# Minibinder substitutions against heat shock protein 15

Target, heat shock protein 15: MRIDKYLWCVRYYKTRNIATEACKKGHIRINGEAAKASKEVFPQDKIQIRKDQITYEIVVNDLPESRVGAKLVDLYRTDNTPPEAFEQAQAQQQAQEYYRKKGEGRPTKKDRRELEQFLENE

Starting minibinder: DNLERRYERMVRRVVRRNEGKSAQEAFRRFRRMMKRSSLKDARLAQKMTRLFIRMMVEQQRRLNQ

The predicted pose of the binder on its target:
Amino acid sequence: MRIDKYLWCVRYYKTRNIATEACKKGHIRINGEAAKASKEVFPQDKIQIRKDQITYEIVVNDLPESRVGAKLVDLYRTDNTPPEAFEQAQAQQQAQEYYRKKGEGRPTKKDRRELEQFLENE
Amino acid sequence: DNLERRYERMVRRVVRRNEGKSAQEAFRRFRRMMKRSSLKDARLAQKMTRLFIRMMVEQQRRLNQ
Repeated sequence: MRIDKYLWCVRYYKTRNIATEACKKGHIRINGEAAKASKEVFPQDKIQIRKDQITYEIVVNDLPESRVGAKLVDLYRTDNTPPEAFEQAQAQQQAQEYYRKKGEGRPTKKDRRELEQFLENE
Repeated sequence: DNLERRYERMVRRVVRRNEGKSAQEAFRRFRRMMKRSSLKDARLAQKMTRLFIRMMVEQQRRLNQ
């Protein structure tokens, strides 16, 4: 099974075309090597997926025949992504939103408090 | 053949014991069972993984009715 089809099947991308483009951009690695969209995937392969500022780390359990329902995805891949990857991406996105809001107008005391509280709750 | 049938029974037992649990929790229990059994035949191990997945998918279909 092609890596771009597999990533679509296990729901990392909404369409196969989006998964194909991610491979072309160098966002996908199989066993440490950058993967072309046509690279074949086998059980026990380790895949890195760079998406939305998160580097997901997964292991292939088995190959599905078609796109898998959300509740069943965990049967076909094991997600070993470190929790730190999610925390780092969320903090970076929130900082970007804070600076965008600040750029539209002078920040208020409430705006600073909201940002600090938001970052603390992570 | 007898070894394969033994593992098939173990897989069915794991699926039955973990009915109602999430796919992630059931798979974790399956992996633990396979590790403790010390099965070294990679083809048989993958065959049992495929059987486990098939049974979990069938269980999910039944519960969605």

All structures, and the effect of every substitution, are inferred from computational predictions rather than measured.

## R31->N and V57->I

With R31->N and V57->I, the binder is predicted to bind much more weakly than the starting design. R31, on helix 2, has no steady target contact, while V57, on helix 3, grazes target L72, L75 and Y76. The variant cannot be placed reliably on the target. The larger isoleucine may crowd that hydrophobic patch, but the two substitutions are not tested separately.

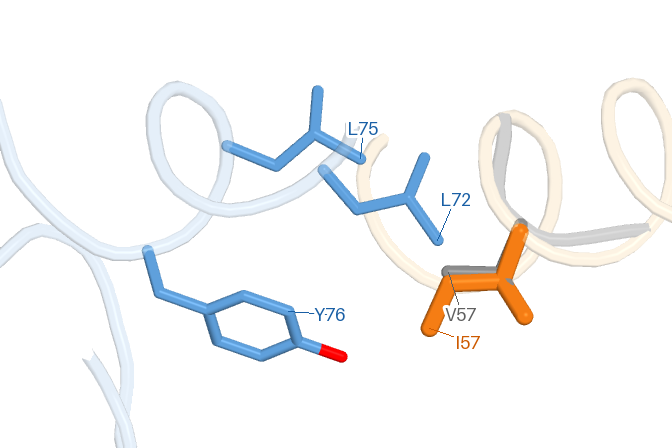
V57->I laid onto the earlier pose near target L72, L75 and Y76, with the old side chain gray, the new one orange and target residues blue. The close-ups each come from a single predicted structure, whose polar contacts are dashed; the discussion ignores those that don't recur across predictions.

## Q46->R

Predicted binding is weaker with Q46->R. In the current lead, this helix 3 glutamine rests against target P43 and hydrogen bonds to target D62 and the backbone of N61. Arginine could in principle pair with the aspartate, but no dependable binding arrangement emerges. Its longer, charged side chain may fit the site less well than the amide.

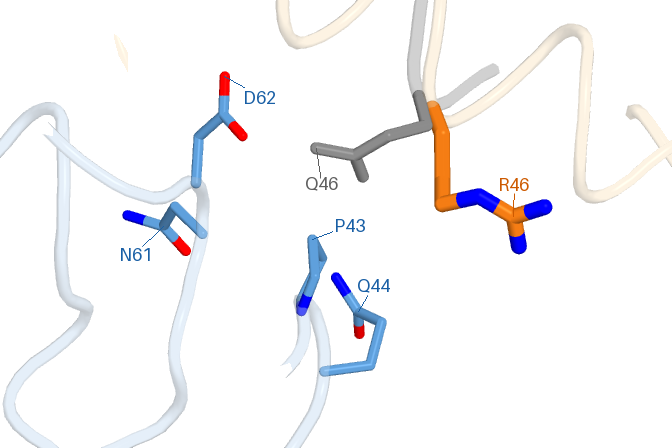
Q46->R beside target P43, Q44, N61 and D62.

## Q46->Y

Q46->Y is predicted to diminish binding sharply. The binder's placement becomes uncertain, so the tyrosine's contacts are unknown. A rigid aromatic ring probably cannot reproduce the hydrogen bonds that glutamine makes to the target loop at N61 and D62.

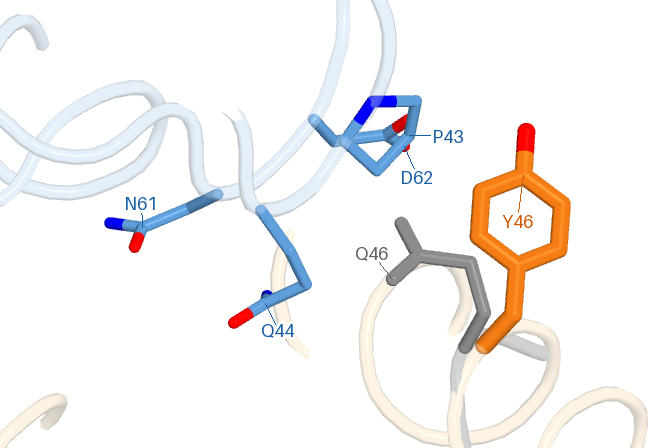
Q46->Y overlaid on the earlier pose, with target P43, Q44, N61 and D62.

## Q46->G

The Q46->G design is predicted to bind far more weakly. Glycine has no side chain to reach target P43, N61 or D62, and the modelled complex is unreliable. Losing those contacts is a likely cause, and glycine's flexibility may also loosen binder helix 3.

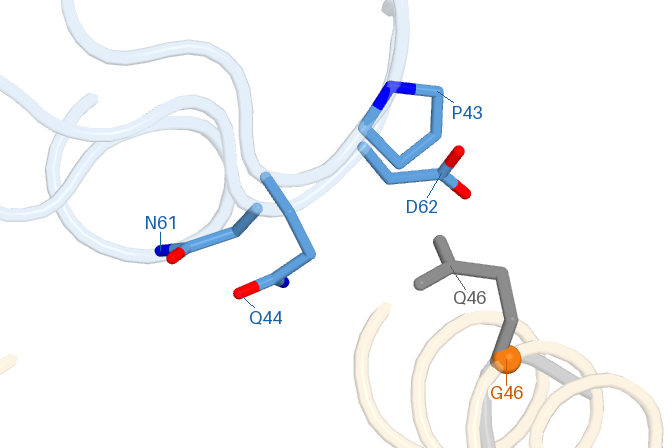
Q46->G on the earlier pose, facing target P43, Q44, N61 and D62.

## R31->V

R31->V leaves predicted binding about the same, and the starting design remains the current lead. Neither arginine nor valine holds a steady target contact from this helix 2 position, which may explain why exchanging a long, charged side chain for a short, nonpolar one matters little here.

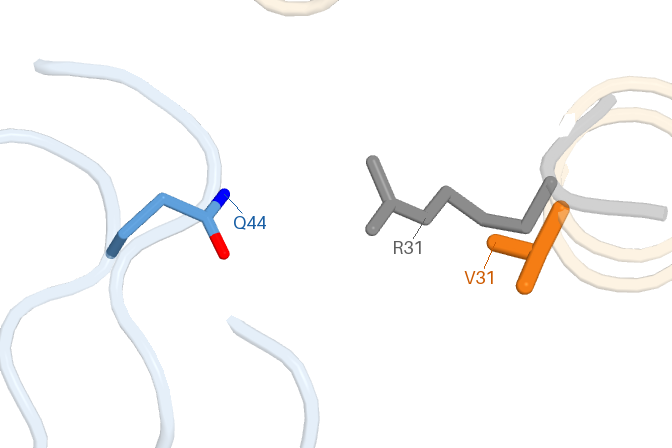
R31->V with target Q44.

## A23->K and M56->W

Together, A23->K and M56->W make predicted binding much weaker. In the current lead, A23 on helix 2 and M56 on helix 3 both sit against target L75. The variant has no trustworthy pose. Both replacements are larger, and lysine brings a charge toward a nonpolar surface, so either could spoil the fit around that leucine.

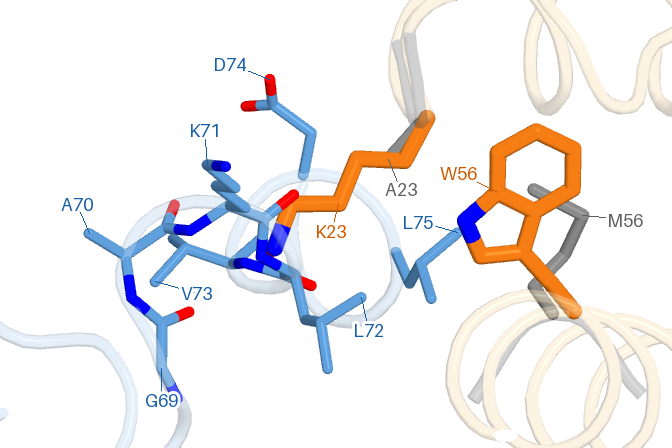
A23->K and M56->W superimposed on the earlier pose, along target residues G69 to L75.

## R31->M and V57->A

The design carrying R31->M and V57->A is predicted to bind much more weakly. Its contacts cannot be read with confidence, but alanine may lose the light touch that binder V57 has on target L72, L75 and Y76. Since binder position 31 tolerates valine, suspicion falls on V57->A, although an effect of the methionine is not excluded.

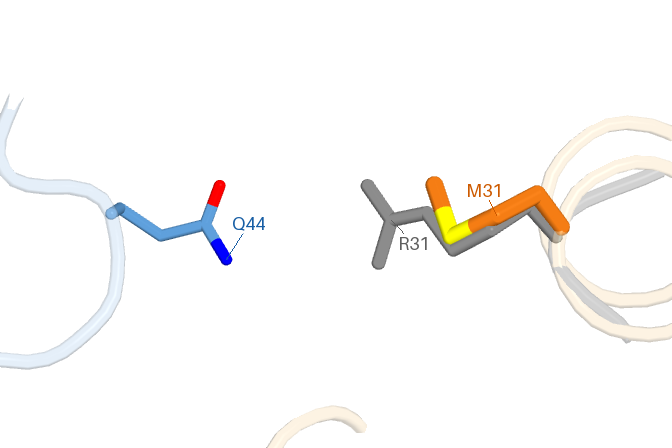
R31->M laid onto the earlier pose near target Q44.

## I53->Y

Predicted binding is far weaker after I53->Y. The helix 3 isoleucine nestles against target L75 and Y76, a good match for a branched hydrophobic side chain. With tyrosine, the binder finds no convincing placement, perhaps because the ring and its polar hydroxyl need more room than the site offers.

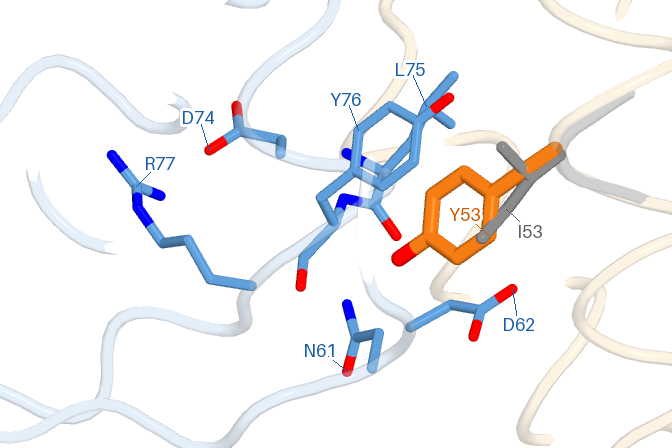
I53->Y on the earlier pose, among target residues including N61, D62, L75 and Y76.

## F52->L

F52->L is predicted to diminish binding greatly. Binder F52, on helix 3, only brushes target L75, and the variant gives no reliable pose, so the contacts do not explain a loss this large. The ring might support the packing of the binder's own helices.

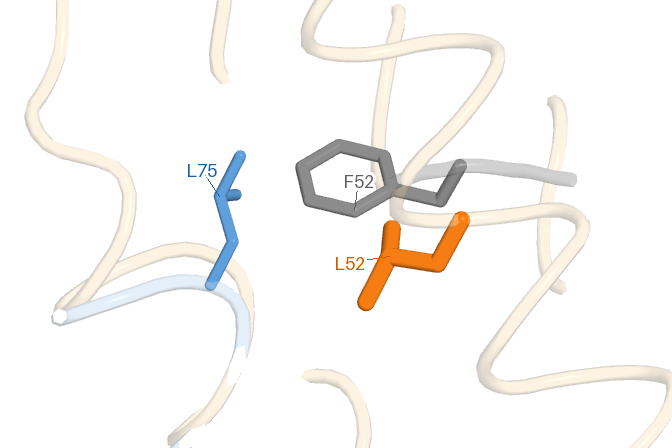
F52->L next to target L75.

## F27->M

With F27->M, the binder is predicted to bind much more tightly, and this design becomes the current lead. Phenylalanine at this helix 2 position lies against target N61, whereas methionine meets target L75. Binder R31 also gains a hydrogen bond and packing contact with target T78. The flexible, nonpolar methionine plausibly suits the leucine and lets helix 2 settle more favorably than the rigid ring does.

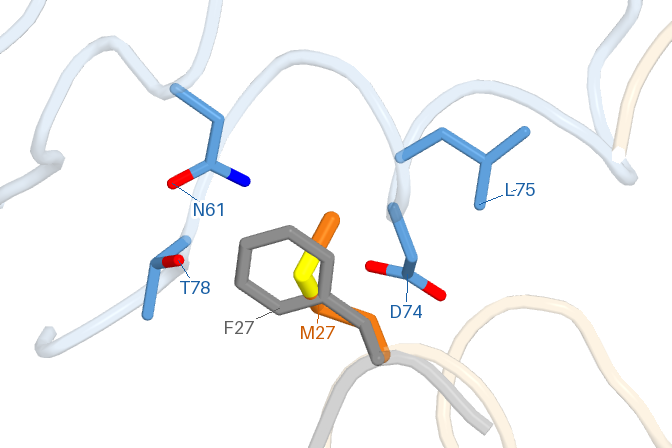
F27->M among target N61, D74, L75 and T78.

## Q60->H

Q60->H is predicted to boost binding and is carried forward. Glutamine, near the end of binder helix 3, contacts target L72. Histidine keeps that contact and adds target K71. Its flat ring may offer a broader surface to the leucine and the nonpolar stem of the lysine.

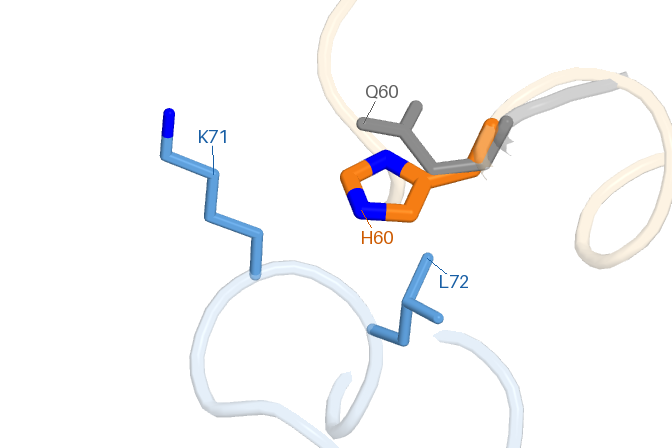
Q60->H beside target K71 and L72.

## Q24->K and R31->Q

Predicted binding is stronger with Q24->K and R31->Q, and both helix 2 substitutions join the current lead. Binder K24 leans on target D74 as the glutamine did; its positive charge may suit the aspartate, though no salt bridge appears. Binder Q31 gives up the arginine's packing against target T78 but keeps a hydrogen bond there and adds one to target N61. Either substitution, or both, could account for the gain.

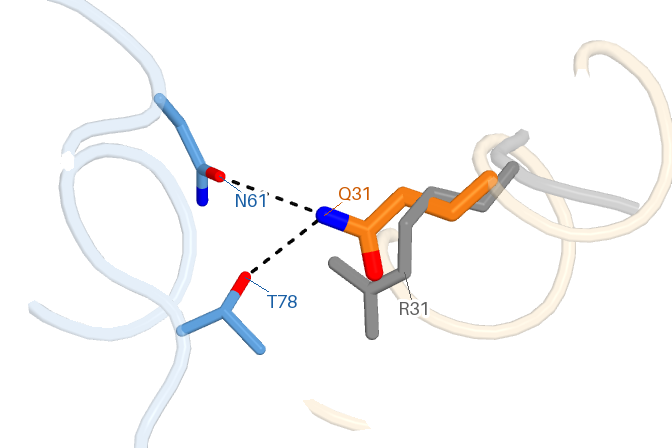
R31->Q with target N61 and T78.

## M56->L and V57->I

Combining M56->L with V57->I is predicted to diminish binding substantially. Binder L56 still meets target L75, and I57 skims target L72 as well as L75 and Y76. However, the binder shifts, and its H60 loses contact with target K71. Both substitutions preserve hydrophobic character, which suggests that side-chain shape matters here. V57->I occurs in two designs with much weaker predicted binding, but never alone.

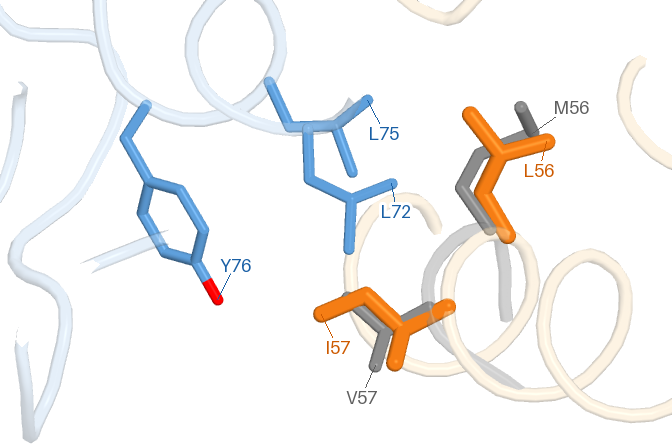
M56->L and V57->I opposite target L72, L75 and Y76.

## M27->T and Q46->N

The binder with M27->T and Q46->N is predicted to bind far more weakly. In the current lead, M27 touches both N61 and L75 of the target, and Q46 retains its hydrogen bonds to the target loop. The variant's pose is uncertain. Both new side chains are shorter and may fail to reach their partners, even though asparagine keeps the amide group.

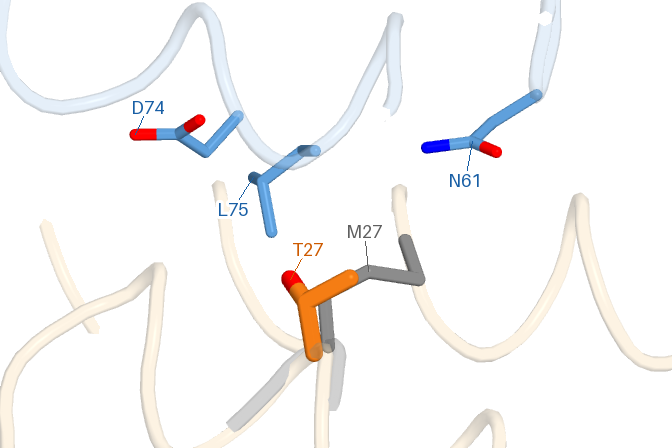
M27->T overlaid on the earlier pose, with target N61, D74 and L75.

## A23->W and I53->L

A23->W paired with I53->L gives much weaker predicted binding. The original residues both contact target L75, with binder I53 also reaching target Y76, and the variant yields no dependable complex. Tryptophan may be too large for the alanine's space, or leucine's different branching may fit the patch poorly; this design cannot tell the two apart.

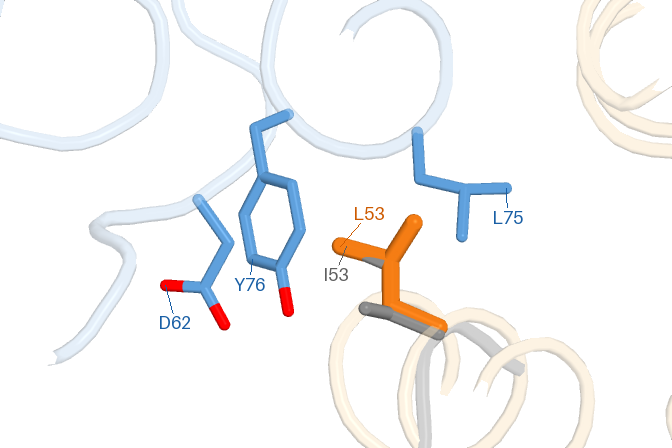
I53->L on the earlier pose, near target D62, L75 and Y76.

## Q46->W

The Q46->W design is predicted to bind more weakly. Tryptophan still rests on target P43, and binder I53 gains a contact with target D62, but the glutamine's hydrogen bonds to target N61 and D62 are gone. Packing apparently does not make up for those polar interactions.

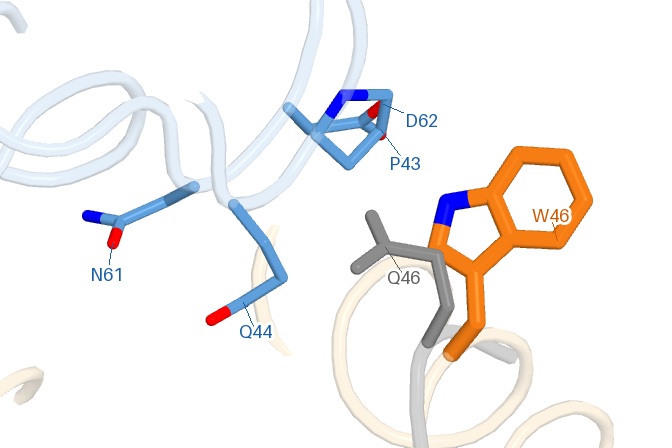
Q46->W facing target P43, Q44, N61 and D62.

## N18->S

Predicted binding is essentially unchanged by N18->S, which is not carried forward. This position lies on binder helix 1, and neither side chain makes a lasting target contact, consistent with the neutral result.

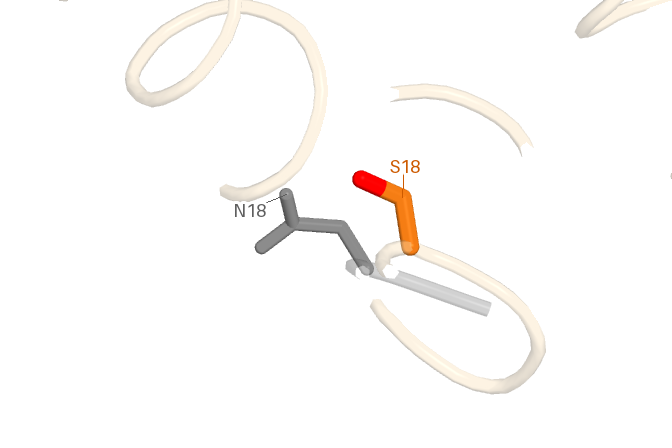
N18->S, with no target residue close enough to be drawn.

## S38->G and H60->D

With S38->G and H60->D, the binder is predicted to bind about as tightly as the current lead, which stays in place. Binder position 38 lies in a loop and has no steady target contact with either residue. Binder D60 keeps the contact with target L72 and replaces histidine's packing against target K71 with a salt bridge. This may be an even trade, although the loop substitution could mask a difference.

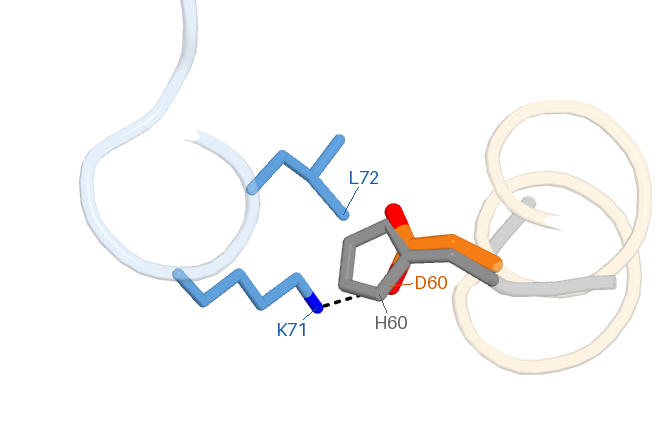
H60->D beside target K71 and L72.

## The design with Q24->K, F27->M, R31->Q and Q60->H

The best design overall carries Q24->K, F27->M, R31->Q and Q60->H. It is predicted to bind much more tightly than the starting design, and its interface is modelled with confidence.

Final sequence: DNLERRYERMVRRVVRRNEGKSAKEAMRRFQRMMKRSSLKDARLAQKMTRLFIRMMVEQHRRLNQ

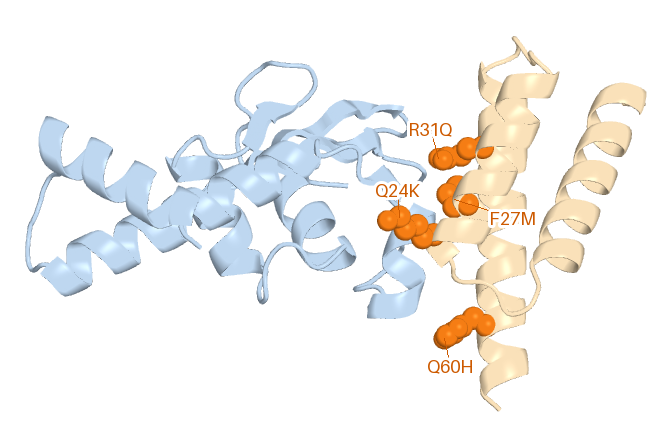
The whole final complex, with the target pale blue, the binder pale orange and the side chains that differ from the start as orange spheres.

## What this target wants from a binder

The predictions favor a closely fitted hydrophobic surface around target L75 and Y76, supplied by binder A23 and M27 on helix 2 and I53 and M56 on helix 3. Flexible methionine in place of phenylalanine at 27 gives the clearest predicted gain from one substitution. Binder F52 is worth keeping despite its marginal contact. The case for a small residue at 23, methionine at 56 and valine at 57 rests on paired substitutions only.

Around that patch, the predictions favor polar side chains of suitable reach. Binder Q46 hydrogen bonds to target D62 and the N61 backbone, and binder Q31 to target N61 and T78. Binder R50 forms a salt bridge with target D62, though it is never varied, and binder K24 lies against target D74. At binder position 60, histidine or possibly aspartate serves, each engaging both K71 and L72 of the target.

The substitutions to avoid, by these predictions, are arginine, glycine or a large aromatic at binder position 46, tyrosine at 53 and leucine at 52. Added bulk around target L75 calls for caution, as do seemingly conservative hydrophobic swaps there.